Notes on a minibinder for a Collimonas GNAT acetyltransferase domain

The chemical problem here was a mixed surface. The target, a GNAT acetyltransferase domain-containing protein from Collimonas, offers a patch where greasy side chains lie among several positively charged ones, with exposed backbone close by. A binder has to bury oily groups against the first, place negative charge near the second, and satisfy the backbone, all from one small fold. Enzymes of this family move an acetyl group from acetyl-CoA onto an acceptor molecule. The structures described here were computed, and every effect on binding comes from a prediction model, not from a laboratory test.

Target sequence: MLRLAKISDAPEILQTRIAAIRAQASLHYPAAEIEDWCSSRTAETYHTAIERKIVLVEDVNESVVAFGQLNPETAFIEAVYVSPPHSRQGIGLKILRALEAMAARRGITALTLEASLNAVEFYRRAGYVPVLEEKHPPTPKTSSATLRMRHEIRSRAARVFTENLRE

The starting binder was a 65-residue protein of three helices.

Starting binder sequence: DEEEEEEELLEEVEEFVRTLDDEEFLRFLNEFDGRVDLLGVANDRSAELRVLREVFEEFRAAASR

On the target, the greasy part of the site included M1, L2, L4, L56, A98, A101, M102, A157, A158 and F161. The positive charges included K94, R97, R105, R106, R156 and R159. In the starting model, binder helix 1 placed E7 and E14 near R156, with V13 against A158 and F161. Helix 2 supplied F25, L26, F28, L29 and F32 as a greasy face, and D22 and D33 as partners for arginines and K94. Helix 3 added L52 against F161. Each mutant below was built on the best design so far, called the parent, and an edit was carried forward only when its mutant came out ahead.

The first edit was N to D at position 30, on binder helix 2. N30 lay against target residues M1 and L2, and its side chain hydrogen-bonded to the backbone of L2. The mutant scored above the parent and became the new parent. D30 kept all of those contacts and added a salt bridge with K94, although it also sat near the like charge of E58. The likely reason is the new negative charge, whose attraction to K94 seems to outweigh the repulsion from E58.

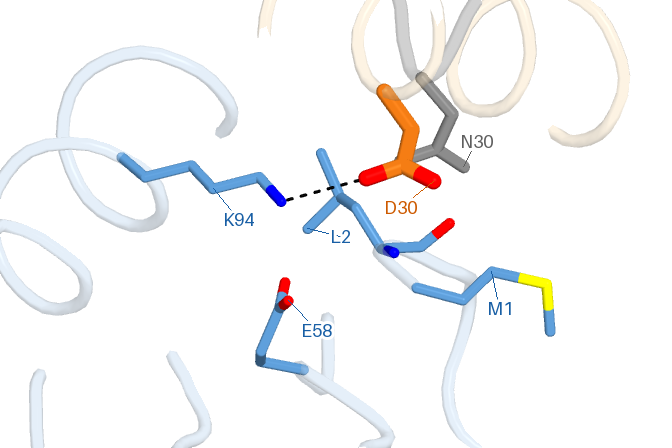
N30D, with the old side chain in gray, the new one in orange and target residues M1, L2, E58 and K94 in blue. These views use one predicted model apiece and draw its polar contacts as dashes; the description keeps to bonds found in a majority of the models.

Next came V to F at position 13, on helix 1, where V13 packed against A158 of the target. This mutant came out behind in the prediction, so V13 stayed. F13 touched A157 and F161 instead. Around it, E7 lost a salt bridge with R159, L10 lost its contact with R159, and E14 lost its hydrogen bond to the backbone of A158. A ring is much bulkier than valine, and it probably crowded this part of the interface.

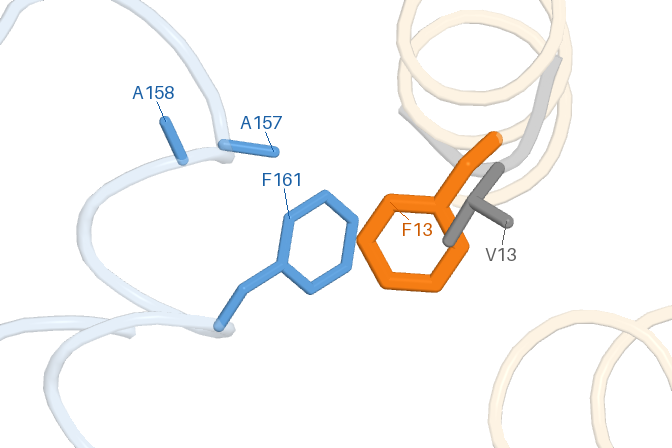
V13F, shown with target residues A157, A158 and F161.

At position 25, on helix 2, the edit was F to I. F25 had touched A101, M102, R105, A157 and F161, a broad set of target contacts for one side chain. The mutant scored far below the parent and was dropped. I25 kept only R105. V17 gained contact with F161, but E14 lost its packing on R156 and its hydrogen bonds to the backbone of A157 and A158. Isoleucine is greasy too, so what was missing was probably the size and flat ring of phenylalanine.

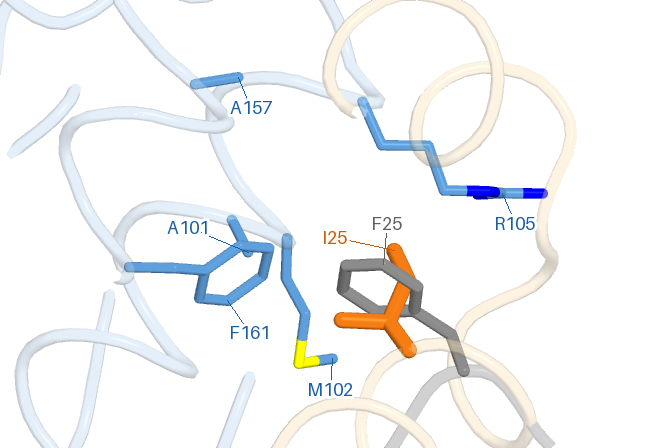
F25I, shown with target residues A101, M102, R105, A157 and F161.

The edit E to R at position 23 reversed a charge on helix 2. E23 packed against L4 of the target and had no charged partner there. The mutant scored level with the parent, which was kept. R23 only grazed L4. With no salt bridge to lose and little contact either way, the sign of the charge probably mattered little at this spot.

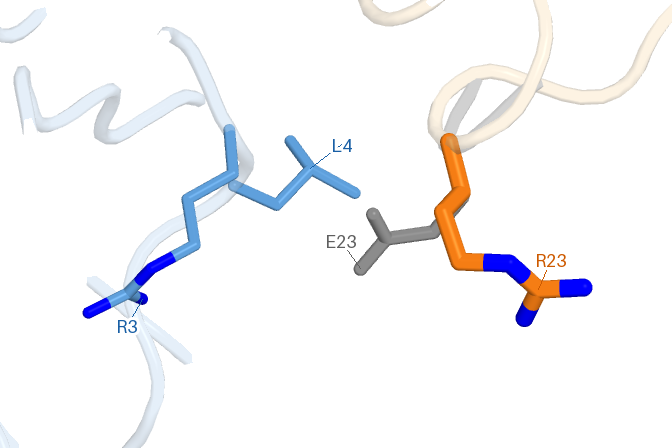
E23R, shown with target residues R3 and L4.

Two edits were then made together: E to D at position 11, on helix 1, and L to F at position 20, in the loop between helices 1 and 2. E11 formed a salt bridge with R156, while L20 met R105 through a hydrogen bond from its own backbone. The pair made no clear difference to the score, and the parent stood. D11 kept the salt bridge and F20 kept the backbone bond. Aspartate carries the same charge as glutamate, and the side chain at position 20 had no listed contact with the target, which may be why neither change showed.

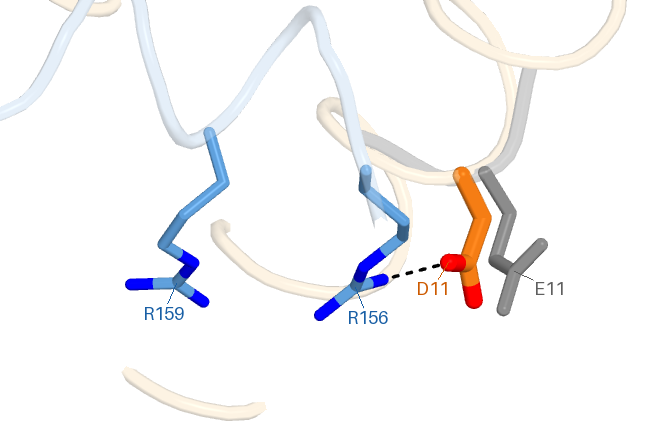
E11D, shown with target residues R156 and R159.

V to I at position 13 was a smaller change in bulk, again where V13 lay against A158. Its score matched the parent's closely, and the edit was not carried forward. I13 made only a faint contact with A158, and R45 lost its hydrogen bond to the backbone of T162. Isoleucine is just one carbon larger than valine and equally greasy, so this position probably had room for it, though not for a ring.

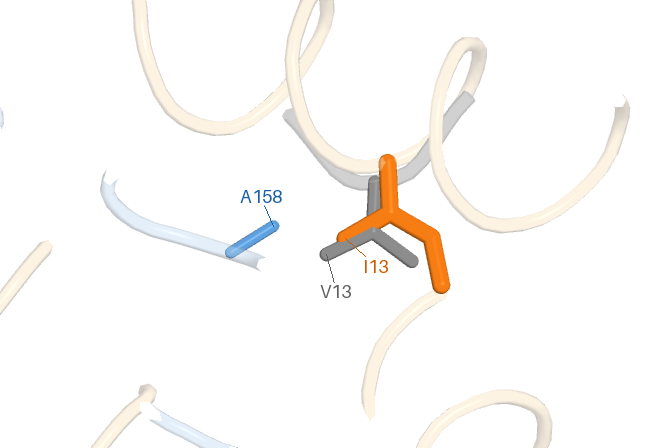
V13I, shown with target residue A158.

On helix 3, the edit was L to P at position 52. L52 packed against F161. The mutant is expected to reduce affinity greatly, and the parent was kept. P52 had no lasting contact with the target and the binder settled in a shifted position. E7 and L10 lost R159, and V13 lost A158. Proline fits poorly within a helix, so the damage probably went beyond the loss of one greasy side chain.

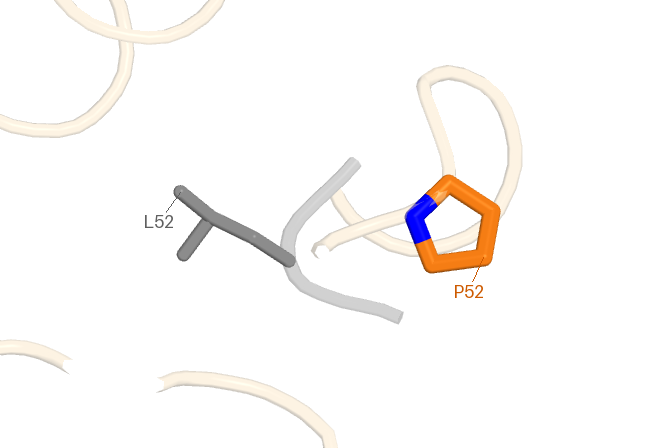
L52P, with the old binder laid onto the new pose and no target residue close enough to be drawn.

The edit E to G at position 14 removed a helix 1 side chain that packed on R156 and hydrogen-bonded to the backbone of A157 and A158. The mutant scored below the parent, so E14 remained. G14 came near only L165, and faintly. The binder moved: E48 found a salt bridge with R156 and L52 touched V160, but E7 and L10 lost R159 and V13 lost A158. Glycine has no side chain with which to hold that backbone, and the new contacts seemingly did not make up for it.

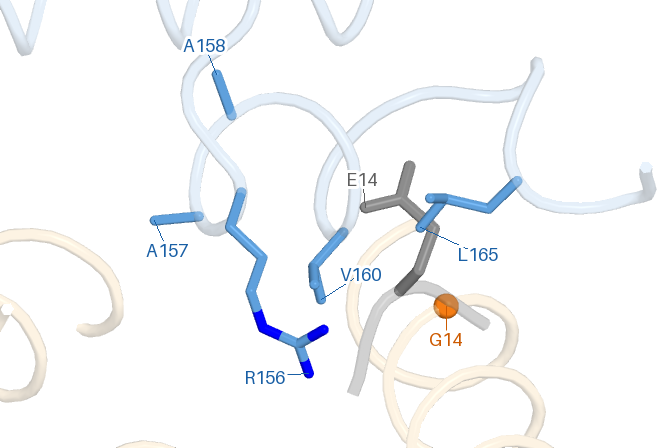
E14G, shown with target residues R156, A157, A158, V160 and L165.

A double mutant on helix 3 combined R to Y at position 45 with L to D at position 52. R45 hydrogen-bonded to the backbone of T162 and packed on R166 despite the like charge, while L52 lay against F161. The prediction put this mutant far behind the parent, and both edits were dropped. Neither Y45 nor D52 kept a steady target contact, the binder shifted, and E7, E14 and F25 each lost a contact. A charged aspartate is a poor match for the greasy face of F161, but the two edits were not tested apart, so the blame cannot be divided.

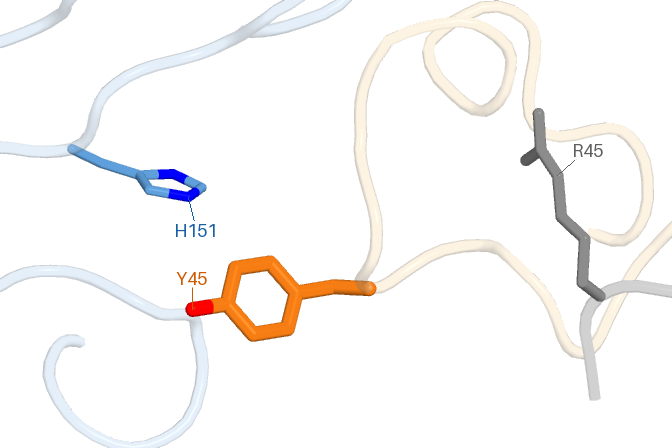
R45Y, with the old binder laid onto the new pose and target residue H151 shown.

L to V at position 29, on helix 2, trimmed a side chain that packed on A98 and F161. The result was a score about equal to the parent's, and L29 was retained. V29 still touched F161 but not A98, and D33 no longer packed on K94. Valine remains greasy, and keeping F161 may have been enough.

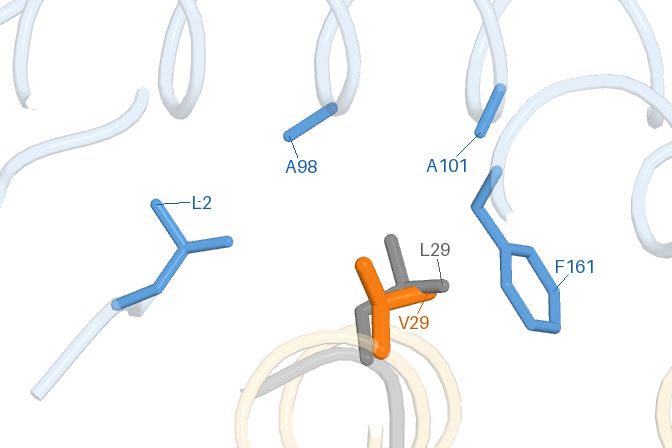
L29V, shown with target residues L2, A98, A101 and F161.

At loop position 20 the edit was L to Q, a greasy side chain exchanged for a polar one. L20 reached the target only through its backbone, hydrogen-bonded to R105. The mutant neither gained nor lost appreciably in score, and the parent was unchanged. Q20 made the same backbone bond, which does not depend on the side chain, so the result is unsurprising.

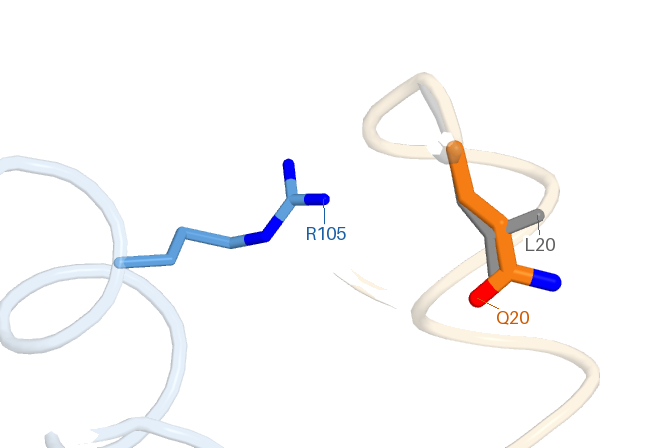
L20Q, shown with target residue R105.

The edit D to F at position 33, on helix 2, gave up a charge. D33 packed on K94 and formed a salt bridge with it. The mutant is expected to enhance affinity and became the new parent. F33 still packed on K94 and added F161 and L165. D30 was still there to pair with K94, so the exchange probably cost little charge attraction while adding a greasy ring next to F161.

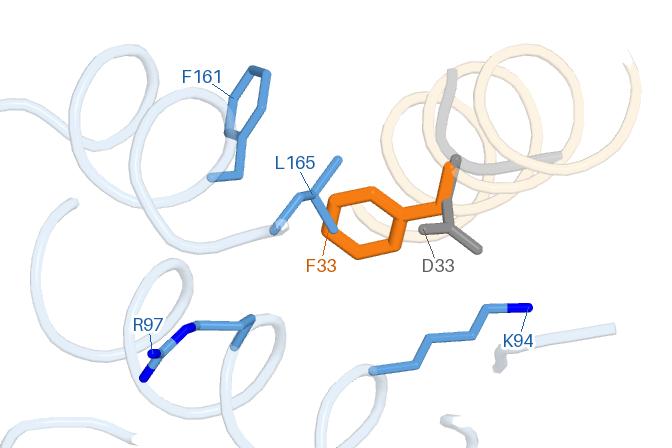
D33F, shown with target residues K94, R97, F161 and L165.

Two helix 2 phenylalanines were changed together: F to N at position 25 and F to D at position 28. F25 covered A101, M102, R105, A157 and F161, and F28 packed on F161. The mutant fell far below the parent and was discarded. The model gave no trustworthy placement of the binder, so its new contacts cannot be read. Swapping two greasy rings for polar groups probably removed much of what held this face together, though the share due to each is unknown.

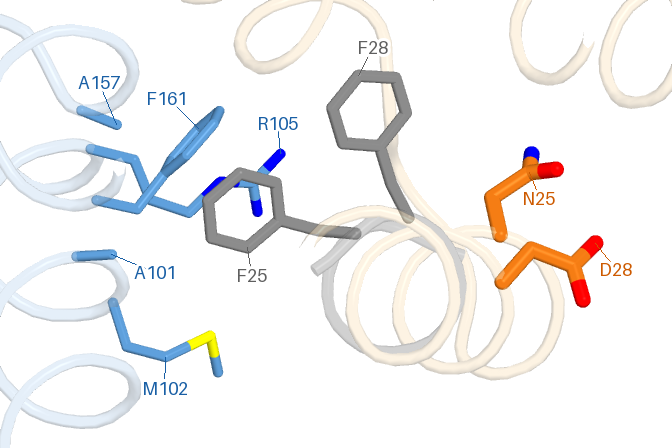
F25N and F28D, with the mutant laid onto the earlier design's pose and target residues A101, M102, R105, A157 and F161 shown.

Another helix 2 pair was L to I at position 29 with F to Y at position 32. L29 packed on A98 and F161; F32 packed on F161, T162 and L165. This mutant came out ahead in the prediction, and both edits entered the parent. I29 held its two contacts and added L2, while Y32 kept F161 and T162 but lost L165. Elsewhere, L10 touched A158, F33 touched R97, and E48 gained a hydrogen bond with N164. Both new side chains keep the greasy or aromatic character of the old ones, and the benefit cannot be assigned to either alone.

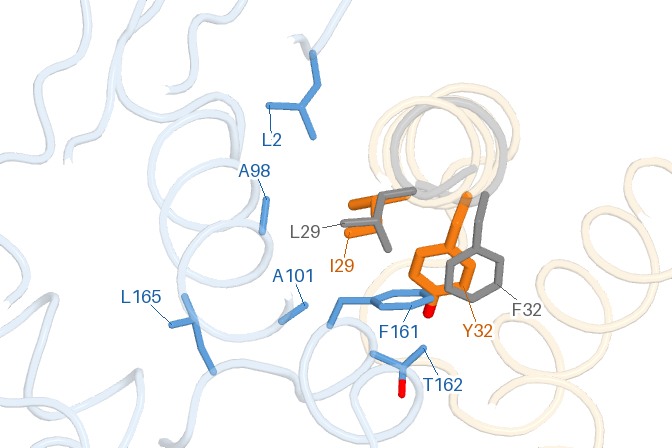
L29I and F32Y, shown with target residues L2, A98, A101, F161, T162 and L165.

E to D at position 14 was then combined with Y to G at position 32. E14 packed on R156 and A157 and hydrogen-bonded to the backbone of A157 and A158; Y32 packed on F161 and T162. The mutant scored far below the parent, and neither edit was kept. D14 retained only R156, and G32 barely met F161. I29 and F33 gained V160, but E11, F25 and R45 each lost a contact. Both replacements are smaller and may have fallen short of their old partners, but the pair does not show which loss weighed more.

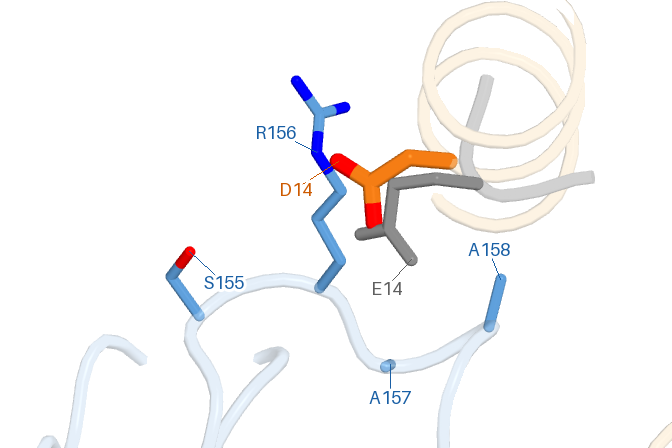
E14D, shown with target residues S155, R156, A157 and A158.

The next pair was E to G at position 11 and L to F at position 20. E11 packed on R156 and formed a salt bridge with it, while L20 offered its backbone bond to R105. There was no real change in score, so the parent stayed. G11 scarcely touched R156, F20 kept the backbone bond, and the backbone of E7 gained a hydrogen bond to R156. E7 already paired with R156 in the parent, which may be why the charge at position 11 could be spared.

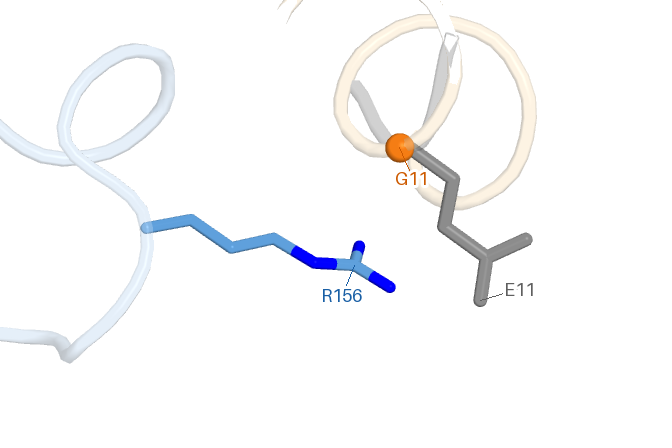
E11G, shown with target residue R156.

F to R at position 25 was paired with E to K at position 48, on helix 3. F25 packed on A101, M102, R105, A157 and F161, and E48 hydrogen-bonded to N164. The prediction placed this mutant far behind, and the parent was kept. No reliable placement emerged, so the new contacts cannot be interpreted. An arginine at position 25 would bring positive charge towards R105 in place of a greasy ring, a plausible part of the trouble, but the effect of K48 was not separated from it.

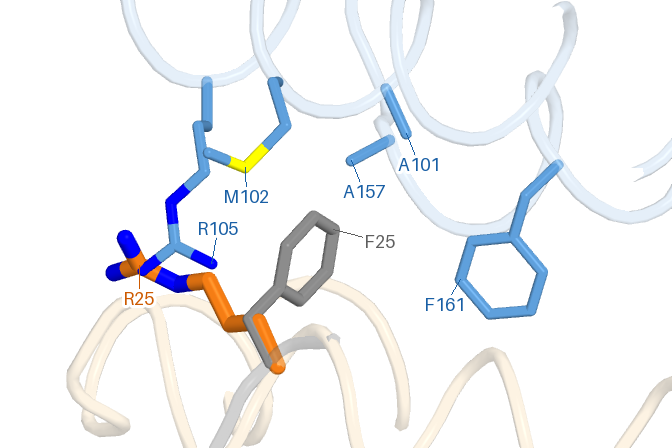
F25R, with the mutant laid onto the earlier design's pose and target residues A101, M102, R105, A157 and F161 shown.

E to D at position 48 was made alone, where E48 hydrogen-bonded to N164. The mutant is expected to reduce affinity, and E48 stayed. D48 made only a marginal contact with N164. E11 also lost its salt bridge with R156, and F33 lost F161. Aspartate has the same charge but is one carbon shorter, so reach is the likely difference.

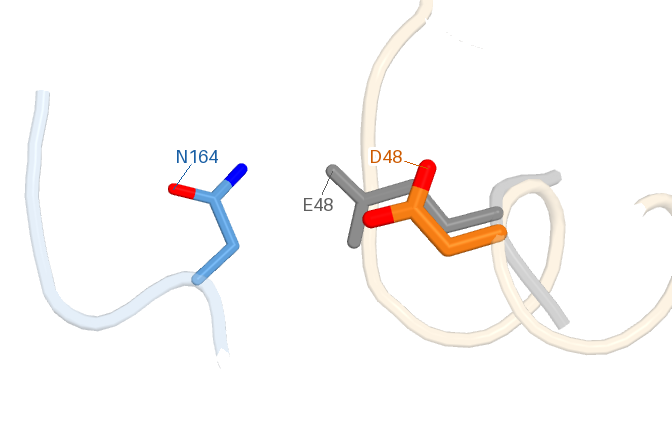
E48D, shown with target residue N164.

The last parent, and so the best design overall, carried four changes from the start: N30D, D33F, L29I and F32Y. It was predicted to be far better than the starting binder, with a confidently modelled interface.

Final binder sequence: DEEEEEEELLEEVEEFVRTLDDEEFLRFIDEYFGRVDLLGVANDRSAELRVLREVFEEFRAAASR

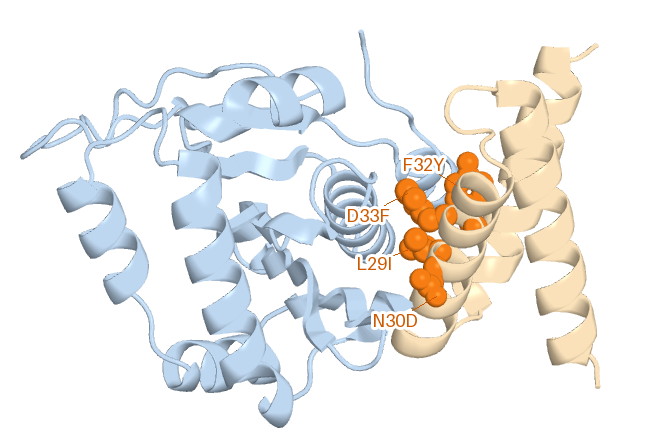
The whole final complex, with the target in pale blue, the binder in pale orange and the side chains that differ from the start as orange spheres.

Taken together, the predictions favor a binder with a greasy, partly aromatic helix 2 flanked by well-placed acids. Position 25 most clearly wants phenylalanine, since isoleucine alone was far worse and the mutants with asparagine or arginine there, each paired with another edit, also fell far behind. Position 33 favors phenylalanine against K94 and F161, provided an acid at position 30 remains to pair with K94. Position 29 accepts leucine or valine about equally, and isoleucine did well alongside tyrosine at 32. An aromatic residue at 32 looks useful, though its removal was tested only together with an edit at 14.

On helix 1, position 14 favors glutamate, whose side chain can hold the backbone of A157 and A158; glycine was worse, and aspartate was tried only in a pair. Position 13 suits a compact greasy residue, valine or isoleucine, and not a phenylalanine. On helix 3, position 52 favors leucine against F161 and should not be proline; aspartate there also looks unwise, though it was tested only with R45Y. Position 48 favors glutamate, long enough to reach N164.

Other positions leave more freedom. Position 23 tolerated a reversed charge, position 20 met R105 through its backbone whatever the side chain, and position 11 could lose its acid, at least alongside L20F, while E7 still served R156. The main things to avoid are polar or undersized replacements at position 25, helix-breaking residues at position 52, and shortened acids where the longer one makes the contact, as at position 48.